Student: Which surface of the target, a TIGR02453 family protein, does this 78-residue minibinder cover?

Target sequence: MQSTYNLSPTFDFLKKISKNNNREWFTKNKAMYEAAYGQLISFADALLVEMNKHDTIETATGKKSLYRIYNDVRFSKDKSPYKNHLAGSLRRATKQLRGGYYYHIEPGNSFLAGGFWAPNAEDLLHIRRHLSEDPKTLKKILNQPVFKKTFGSLLGEQVKTAPRGFDITDPAIELIRNKQFIVKHTFTNEEVLSQNFHVTVSNTFKKMRPYLDYMSEILTTDLNGEAL

Starting binder: MKIIIFYAIDKDGGRLKIILKQDDDINDDESENELIIYDKDGKELSREILPFAELQGLYFLLIGGEHPFFKLIEIIQL

Co-folded model of the target and the binder:
Amino acid sequence: MQSTYNLSPTFDFLKKISKNNNREWFTKNKAMYEAAYGQLISFADALLVEMNKHDTIETATGKKSLYRIYNDVRFSKDKSPYKNHLAGSLRRATKQLRGGYYYHIEPGNSFLAGGFWAPNAEDLLHIRRHLSEDPKTLKKILNQPVFKKTFGSLLGEQVKTAPRGFDITDPAIELIRNKQFIVKHTFTNEEVLSQNFHVTVSNTFKKMRPYLDYMSEILTTDLNGEAL
Amino acid sequence: MKIIIFYAIDKDGGRLKIILKQDDDINDDESENELIIYDKDGKELSREILPFAELQGLYFLLIGGEHPFFKLIEIIQL
């Protein structure tokens, strides 16, 4: 099903708010924001329909996936009350479908990301134990040609040496050192402004499914493969 | 409750400590997560309750080095 939306007004608004980032301008131009945000809601609803064709998404509506335009740090030294981007996230429905999806709309810097948001210490240790036992499965997934071309390398920070309980000489050490397990894909402005962008985003998220599914398996099983 | 601490530099060169207190129920659309920002002297600059999507967005921007206002120095996951 092809949805009717047009992100050009969304891009135009984001460019203007970036140049006029103050409350007086925003209040005077609130109708432009509402039109831009309405197009983004329509996009997000269309994306949600596509995503549910290949995953199970807990997020109920496109609007519920979106976050507000107001900056999160309104008491900071930064004087810009509004974001220069709009974004949202989609959550997978069950404890067995771990990981999540993020999309980001910004002129010249639109992207998606997915994976495992800041795993807590217990989850991180669990991941690391599985990787030390069998690094080959994850390495194979990350090195599949389509995956590597689409996402490149895992994003984020690593610990400086070996995490507690792991040896620096572990064959899996470069994976084990990761603090986050996230991948990213950037889009051109032309892709964002196309009427099929929701399909493009959904198909790109689908390409990370072998990764998400394997990491979900790790996070929901013990080292013997038994359900936790 | 998950606690994540970011040490960052704002666009004026000021050092910040940003604390995220994430609700344990990440599947709840009504989840309430807390964002707290302190300056270098420990003065609270901001405190907000945010839905998970906004925390996730902040996290991806900081980790990717693309946050318009903050440059990440260090992240501590508790």

Tutor: Its helix lies across target strands bearing aromatic and aliphatic side chains, while its strands and loops reach the surrounding target loops, which carry many charges. Every structure and outcome here is a computational prediction about that interface, with nothing measured.

Student: The first binder substitution is p.Phe60Ile, where the helix rests on target Tyr102, Ala113 and Ile182. Does it improve binding over the start?

Tutor: Yes, predicted binding improves greatly, making this the running best. The binder shifts, and Ile60 meets target Phe111, Ile182 and Lys184, while binder Asp29 gains a salt bridge to target Arg91. A smaller, branched hydrophobe may let the helix settle better against the sheet.

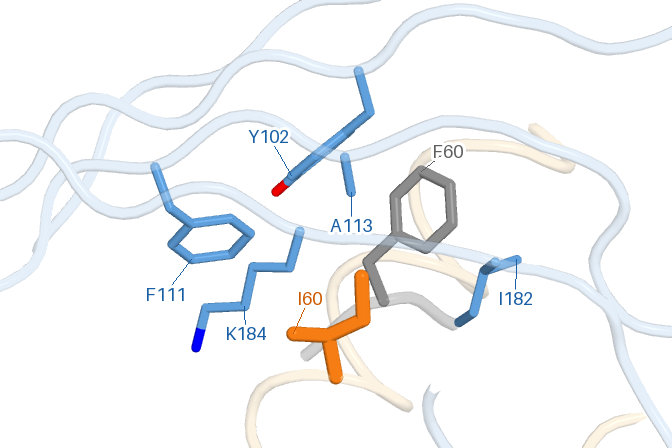
The p.Phe60Ile site, with the old side chain gray, the new one orange, and target Tyr102, Phe111, Ala113, Ile182 and Lys184 blue. Dashes in these pictures mark polar contacts in a single prediction; the discussion ignores those that don't recur across predictions.

Student: Assume p.Asp29His + p.Arg47His + p.Pro51Ser were added. Asp29 has that salt bridge, Arg47 grazes target Asp72 and Arg74, and Pro51 leans on target Tyr67. Would binding drop?

Tutor: Yes, it is predicted to drop. In a shifted pose, His29 meets target Lys64 instead, His47 only skims target Arg74, and Ser51 has no lasting partner. Losing the charge pair or the proline contact could be responsible.

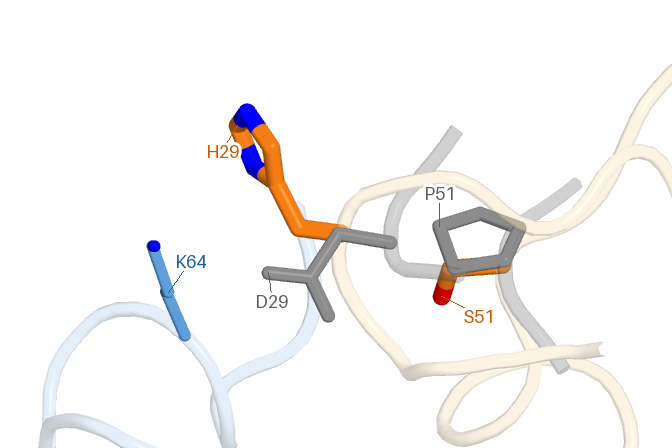
The p.Asp29His + p.Pro51Ser sites with target Lys64, the old binder superposed on the new pose.

Student: Binder Leu61 touches target His104, Phe69 touches target Ser80, and Gln77 reaches target Lys179 and Gln180. Briefly: p.Leu61Tyr + p.Phe69Ile + p.Gln77Thr and binding?

Tutor: They severely impair predicted binding, and no reliable pose emerges. Tyrosine may crowd the helix face, and threonine may be too short for glutamine's hydrogen bond to target Gln180, but the effects cannot be separated.

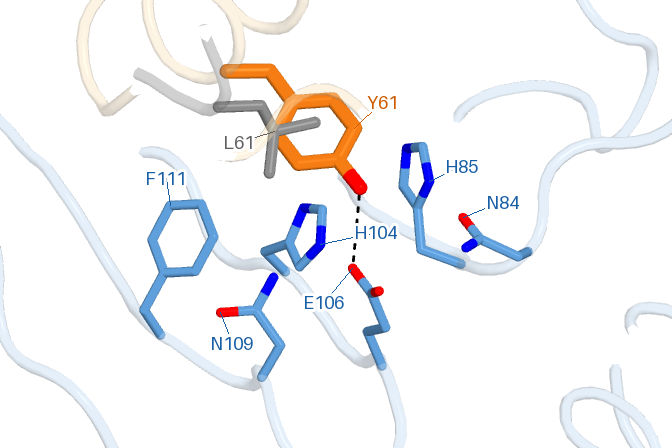
The p.Leu61Tyr site with target His85, His104, Glu106 and Phe111.

Student: Is binding preserved with p.Asp10Glu + p.Ile37Trp + p.Glu54Asp? Asp10 lies against target Lys77, Ile37 against target Phe75, and Glu54 contacts target Tyr67 and pairs with Lys83.

Tutor: No, it is predicted to be much reduced. Glu10 hardly reaches target Lys77, and Trp37 moves to target Val73 and Ser76. Asp54 pairs with target Arg68 and Lys83 but sits near the negative Asp72. That repulsion or tryptophan's bulk might displace the binder, whose Ile4 and Leu20 leave target Trp117.

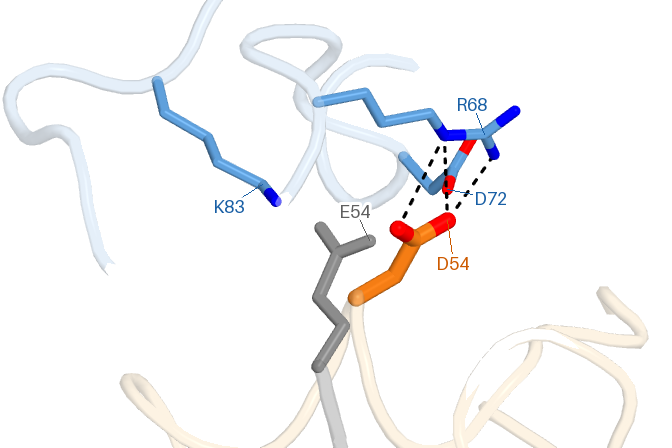
The p.Glu54Asp site with target Arg68, Asp72 and Lys83, the old binder superposed on the new pose.

Student: In the binder's first strand, Ile4 rests on target Trp117. Does p.Ile4Glu improve on the running best?

Tutor: No, predicted binding declines. Glu4 only brushes target Trp117 and Ala118. This nonpolar patch probably offers a carboxylate little in return for the water it must shed.

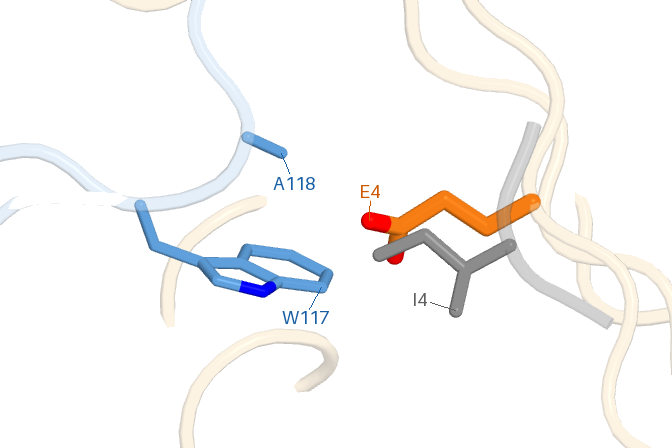
The p.Ile4Glu site with target Trp117 and Ala118.

Student: Nearby, binder Lys2 lies against target Ala118. Suppose the next step is p.Lys2Arg. Does binding fall?

Tutor: No, it is predicted to stay level, so lysine remains. Arg2 hydrogen-bonds to the backbone of target Pro119, but either long, positive side chain seems to serve about equally.

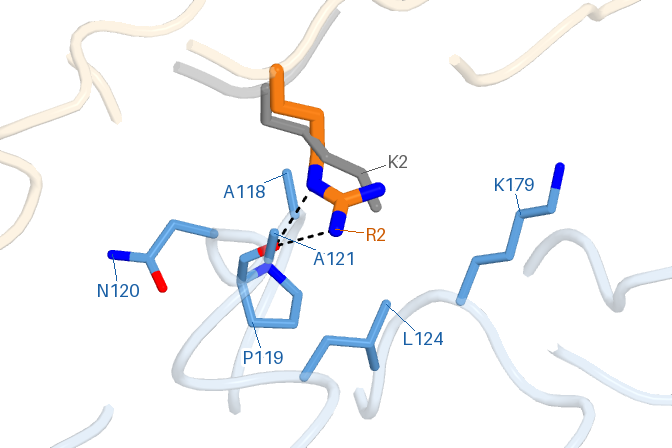
The p.Lys2Arg site with target Ala118, Pro119 and Asn120.

Student: In the binder's helix, Phe52 contacts target Trp117, while Leu58 has no regular target partner. What does p.Phe52Tyr + p.Leu58Pro do to binding?

Tutor: It impairs modelled binding badly, leaving the placement uncertain. Proline lacks the backbone hydrogen a helix needs and may distort it, although the added hydroxyl at 52 could also contribute.

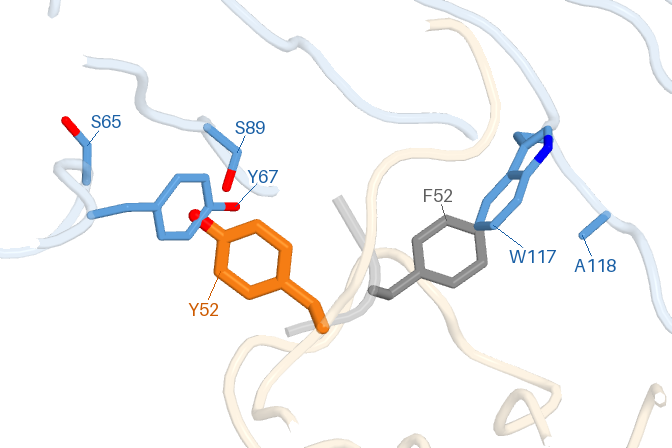
The p.Phe52Tyr site, overlaid on the earlier pose, with target Tyr67, Ser89 and Trp117.

Student: Does binding hold with p.Glu48His + p.Ile63His? Glu48 sits against the like-charged target Asp72, and Ile63 grazes target Leu155 and Gly156.

Tutor: No, computed binding is reduced. His48 makes little contact with target Asp72, and His63 settles against target Leu155 and Gly156. Both look helpful locally, but the pose moves, and binder Tyr59 loses hydrogen bonds to target Glu157 and Gln180. Losses elsewhere may outweigh the relieved repulsion.

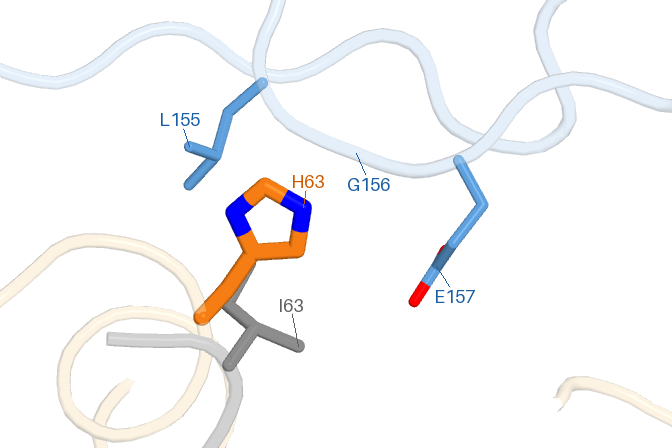
The p.Ile63His site with target Leu155, Gly156 and Glu157.

Student: Is p.Leu35Pro + p.Glu54Arg better than the running best? Leu35, in a strand, makes no consistent target contact, and Glu54 meets target Tyr67 and Lys83.

Tutor: No, predicted binding declines sharply, without a dependable pose. Proline could disrupt the binder's sheet, and arginine would put a positive charge near target Lys83. Either might suffice.

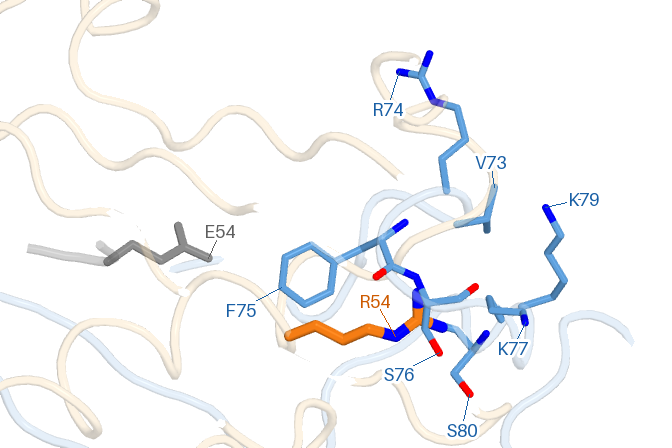
The p.Glu54Arg site, overlaid on the earlier pose, with target Arg74, Phe75, Lys77 and Lys79.

Student: Assume p.Phe69Met + p.Phe70Leu, in a binder loop whose rings touch target Ser80 and Phe75 respectively. Is a drop expected?

Tutor: Yes, binding is expected to drop. Met69 moves to target Asp78, while Leu70 keeps target Phe75. The pose shifts, separating binder Ile4 from target Trp117. One or both rings may help hold the binder in position.

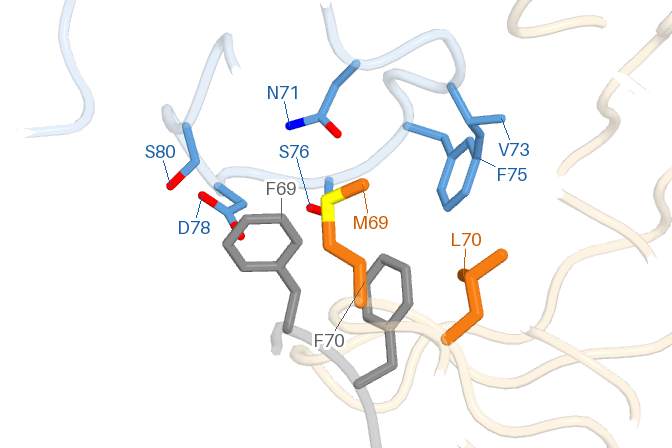
The p.Phe69Met + p.Phe70Leu sites with target Val73, Phe75, Asp78 and Ser80.

Student: Binder Gly57, in the helix, just reaches target Tyr102. In short, p.Gly57Val and binding?

Tutor: It greatly impairs predicted binding, and no trustworthy pose remains. The helix probably passes too close to the target here to accommodate a branched side chain.

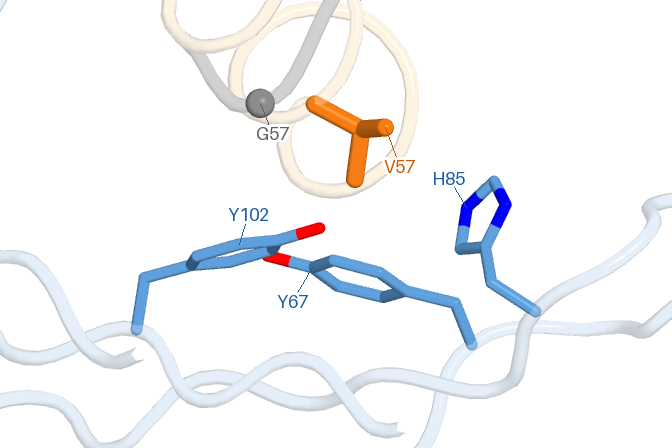
The p.Gly57Val site with target Tyr67, His85 and Tyr102.

Student: Is binding retained with p.Ile4Met + p.Ala53Leu + p.Leu58Gly? Ile4 contacts target Trp117, Ala53 skims target Tyr67, Ser89 and Tyr102, and Leu58 lacks a stable target contact.

Tutor: No, it is predicted to be far weaker, with no clear binding arrangement. Glycine could loosen the helix, or Leu53 could fit poorly, but there are no reliable contacts to settle the cause.

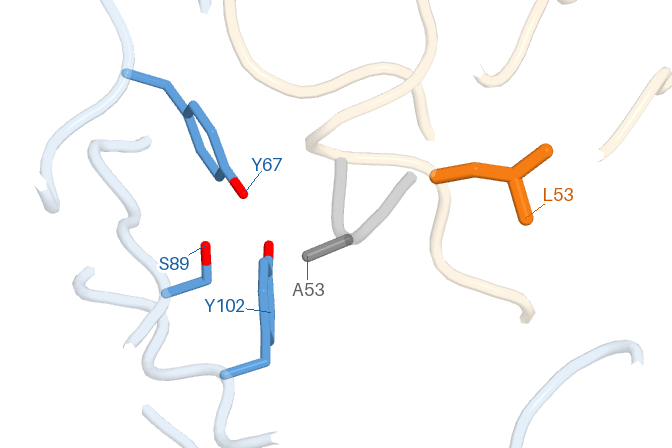
The p.Ala53Leu site, overlaid on the earlier pose, with target Tyr67, Ser89 and Tyr102.

Student: Does p.Lys2Arg + p.Ser46Val improve on the running best? Lys2 touches target Ala118, and Ser46, in a strand, brushes target Asp72, Arg74 and Phe75.

Tutor: No, modelled binding declines steeply, and the pose is unresolved. Arg2 alone is neutral, so suspicion falls on valine or the combination.

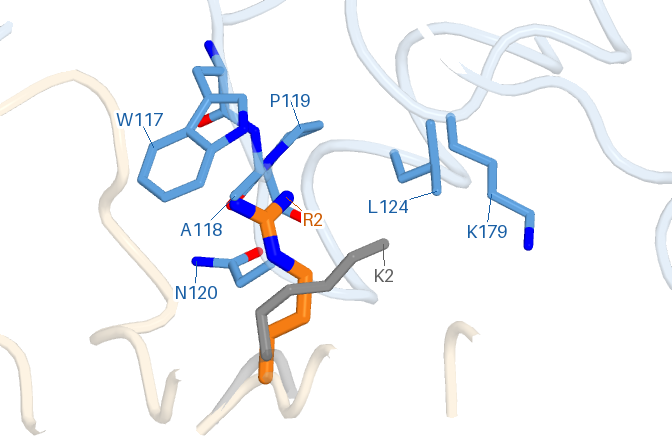
The p.Lys2Arg site, overlaid on the earlier pose, with target Trp117, Ala118 and Pro119.

Student: Suppose p.Ser46Val comes alone, beside that same target loop. Does binding drop?

Tutor: Yes, it is predicted to drop, though less than with the pair. Val46 grazes target Phe75 and Ser76, while binder Ile37 and Phe70 both lose target Phe75. Valine may disturb the packing around that ring. Why the pair fares worse still is unexplained.

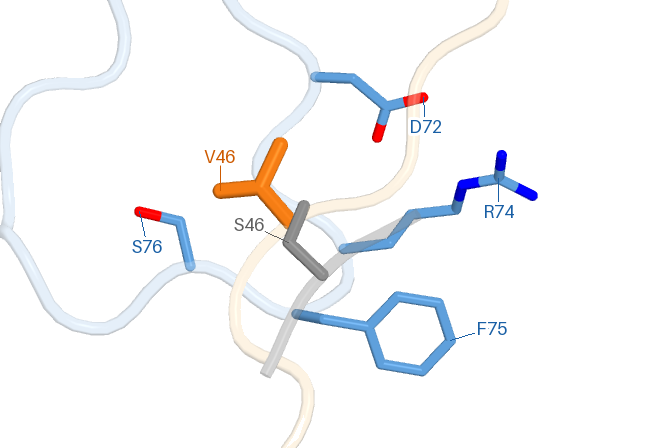
The p.Ser46Val site with target Asp72, Arg74, Phe75 and Ser76.

Student: Binder Ala53 lightly touches target Tyr67, Ser89 and Tyr102, binder Gly64 has no settled partner, and binder Ile75 rests on target Glu157. What is the effect of p.Ala53Lys + p.Gly64Leu + p.Ile75Thr?

Tutor: It greatly improves predicted binding, and all three join Ile60 in the running best. In a shifted pose, Lys53 lies along target Tyr67 and hydrogen-bonds to target Ser89 and the Ser65 backbone. Leu64 covers target Tyr102, Phe111, Ala113 and Trp117. Thr75 hydrogen-bonds to target Glu157 and, through its own backbone, to target Glu157 and Lys179. Hydrophobic burial and polar pairing plausibly both help, though no substitution can be credited alone.

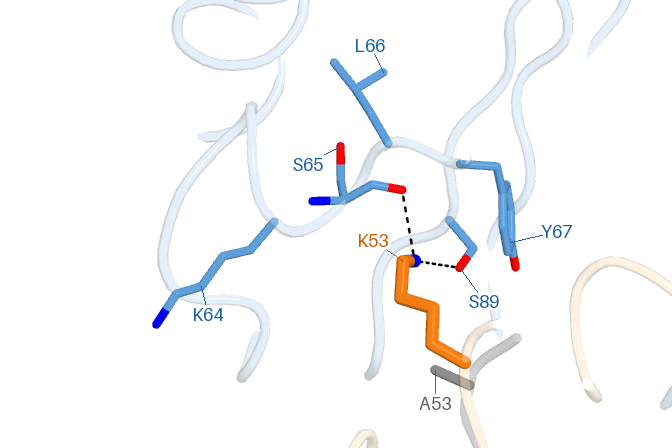
The p.Ala53Lys site with target Ser65, Tyr67 and Ser89, the old binder superposed on the new pose.

Student: Binder Tyr59 now lies against target Trp117, and binder Leu72 against target Glu157. Is binding preserved with p.Tyr59Glu + p.Leu72Val?

Tutor: Preserved and improved, by prediction, so both are kept. Glu59 only skims target Trp117 and Ala118, and Val72 scarcely reaches target Glu157, so local contacts do not explain the gain. It may be indirect: binder Lys53 adds a hydrogen bond to the target's Lys64 backbone, and binder Ile4 and Gln77 gain contact with target Ala118 and Lys179 respectively.

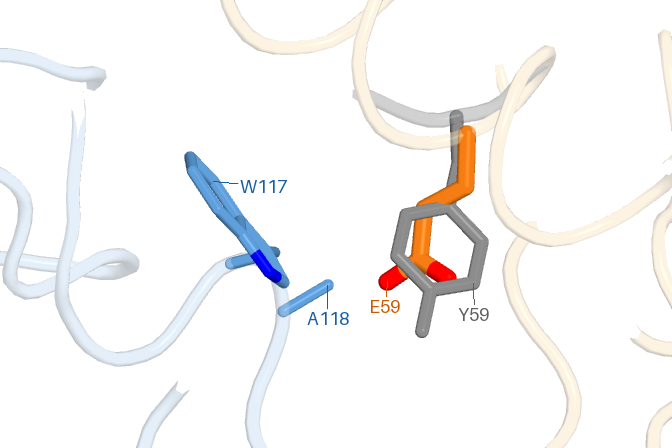
The p.Tyr59Glu site with target Trp117 and Ala118.

Student: Which design ranks highest overall?

Tutor: The one carrying p.Ala53Lys + p.Tyr59Glu + p.Phe60Ile + p.Gly64Leu + p.Leu72Val + p.Ile75Thr. It is predicted to bind far better than the start, with a confidently modelled interface.

Its sequence: MKIIIFYAIDKDGGRLKIILKQDDDINDDESENELIIYDKDGKELSREILPFKELQGLEILLILGEHPFFKVIETIQL

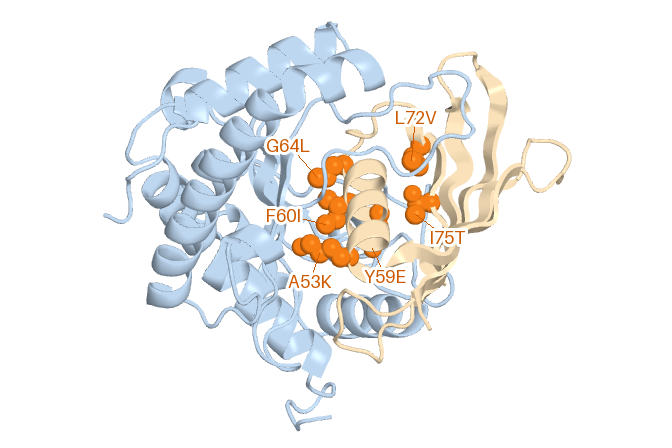
The final complex, with the target pale blue, the binder pale orange and the side chains that differ from the start as orange spheres.

Student: What does this target want from a binder?

Tutor: The predictions favor a helix presenting aliphatic side chains to the target's aromatic patch. Binder Ile60 and Leu64 both end up against target Tyr102 and Trp117, though only Ile60 is supported by a lone substitution. Beside them, the favored design uses long polar side chains: binder Lys53 and Gln56 hydrogen-bond to target Ser89.

Around the rim, acidic binder Asp29, Glu54 and Glu66 pair with target Arg91, Arg68 and Lys184 respectively. Binder Thr75 and Gln77 supply hydrogen bonds around target Glu157, Lys179 and Gln180, while hydrophobic binder Ile37 and Phe70 hold target Phe75.

On the binder, the predictions argue against glutamate at 4 and against valine replacing the small Ser46 or Gly57. Less certainly, since these come in combinations, they disfavor proline within the helix or third strand, reversing the charge at 54, and removing both rings at 69 and 70.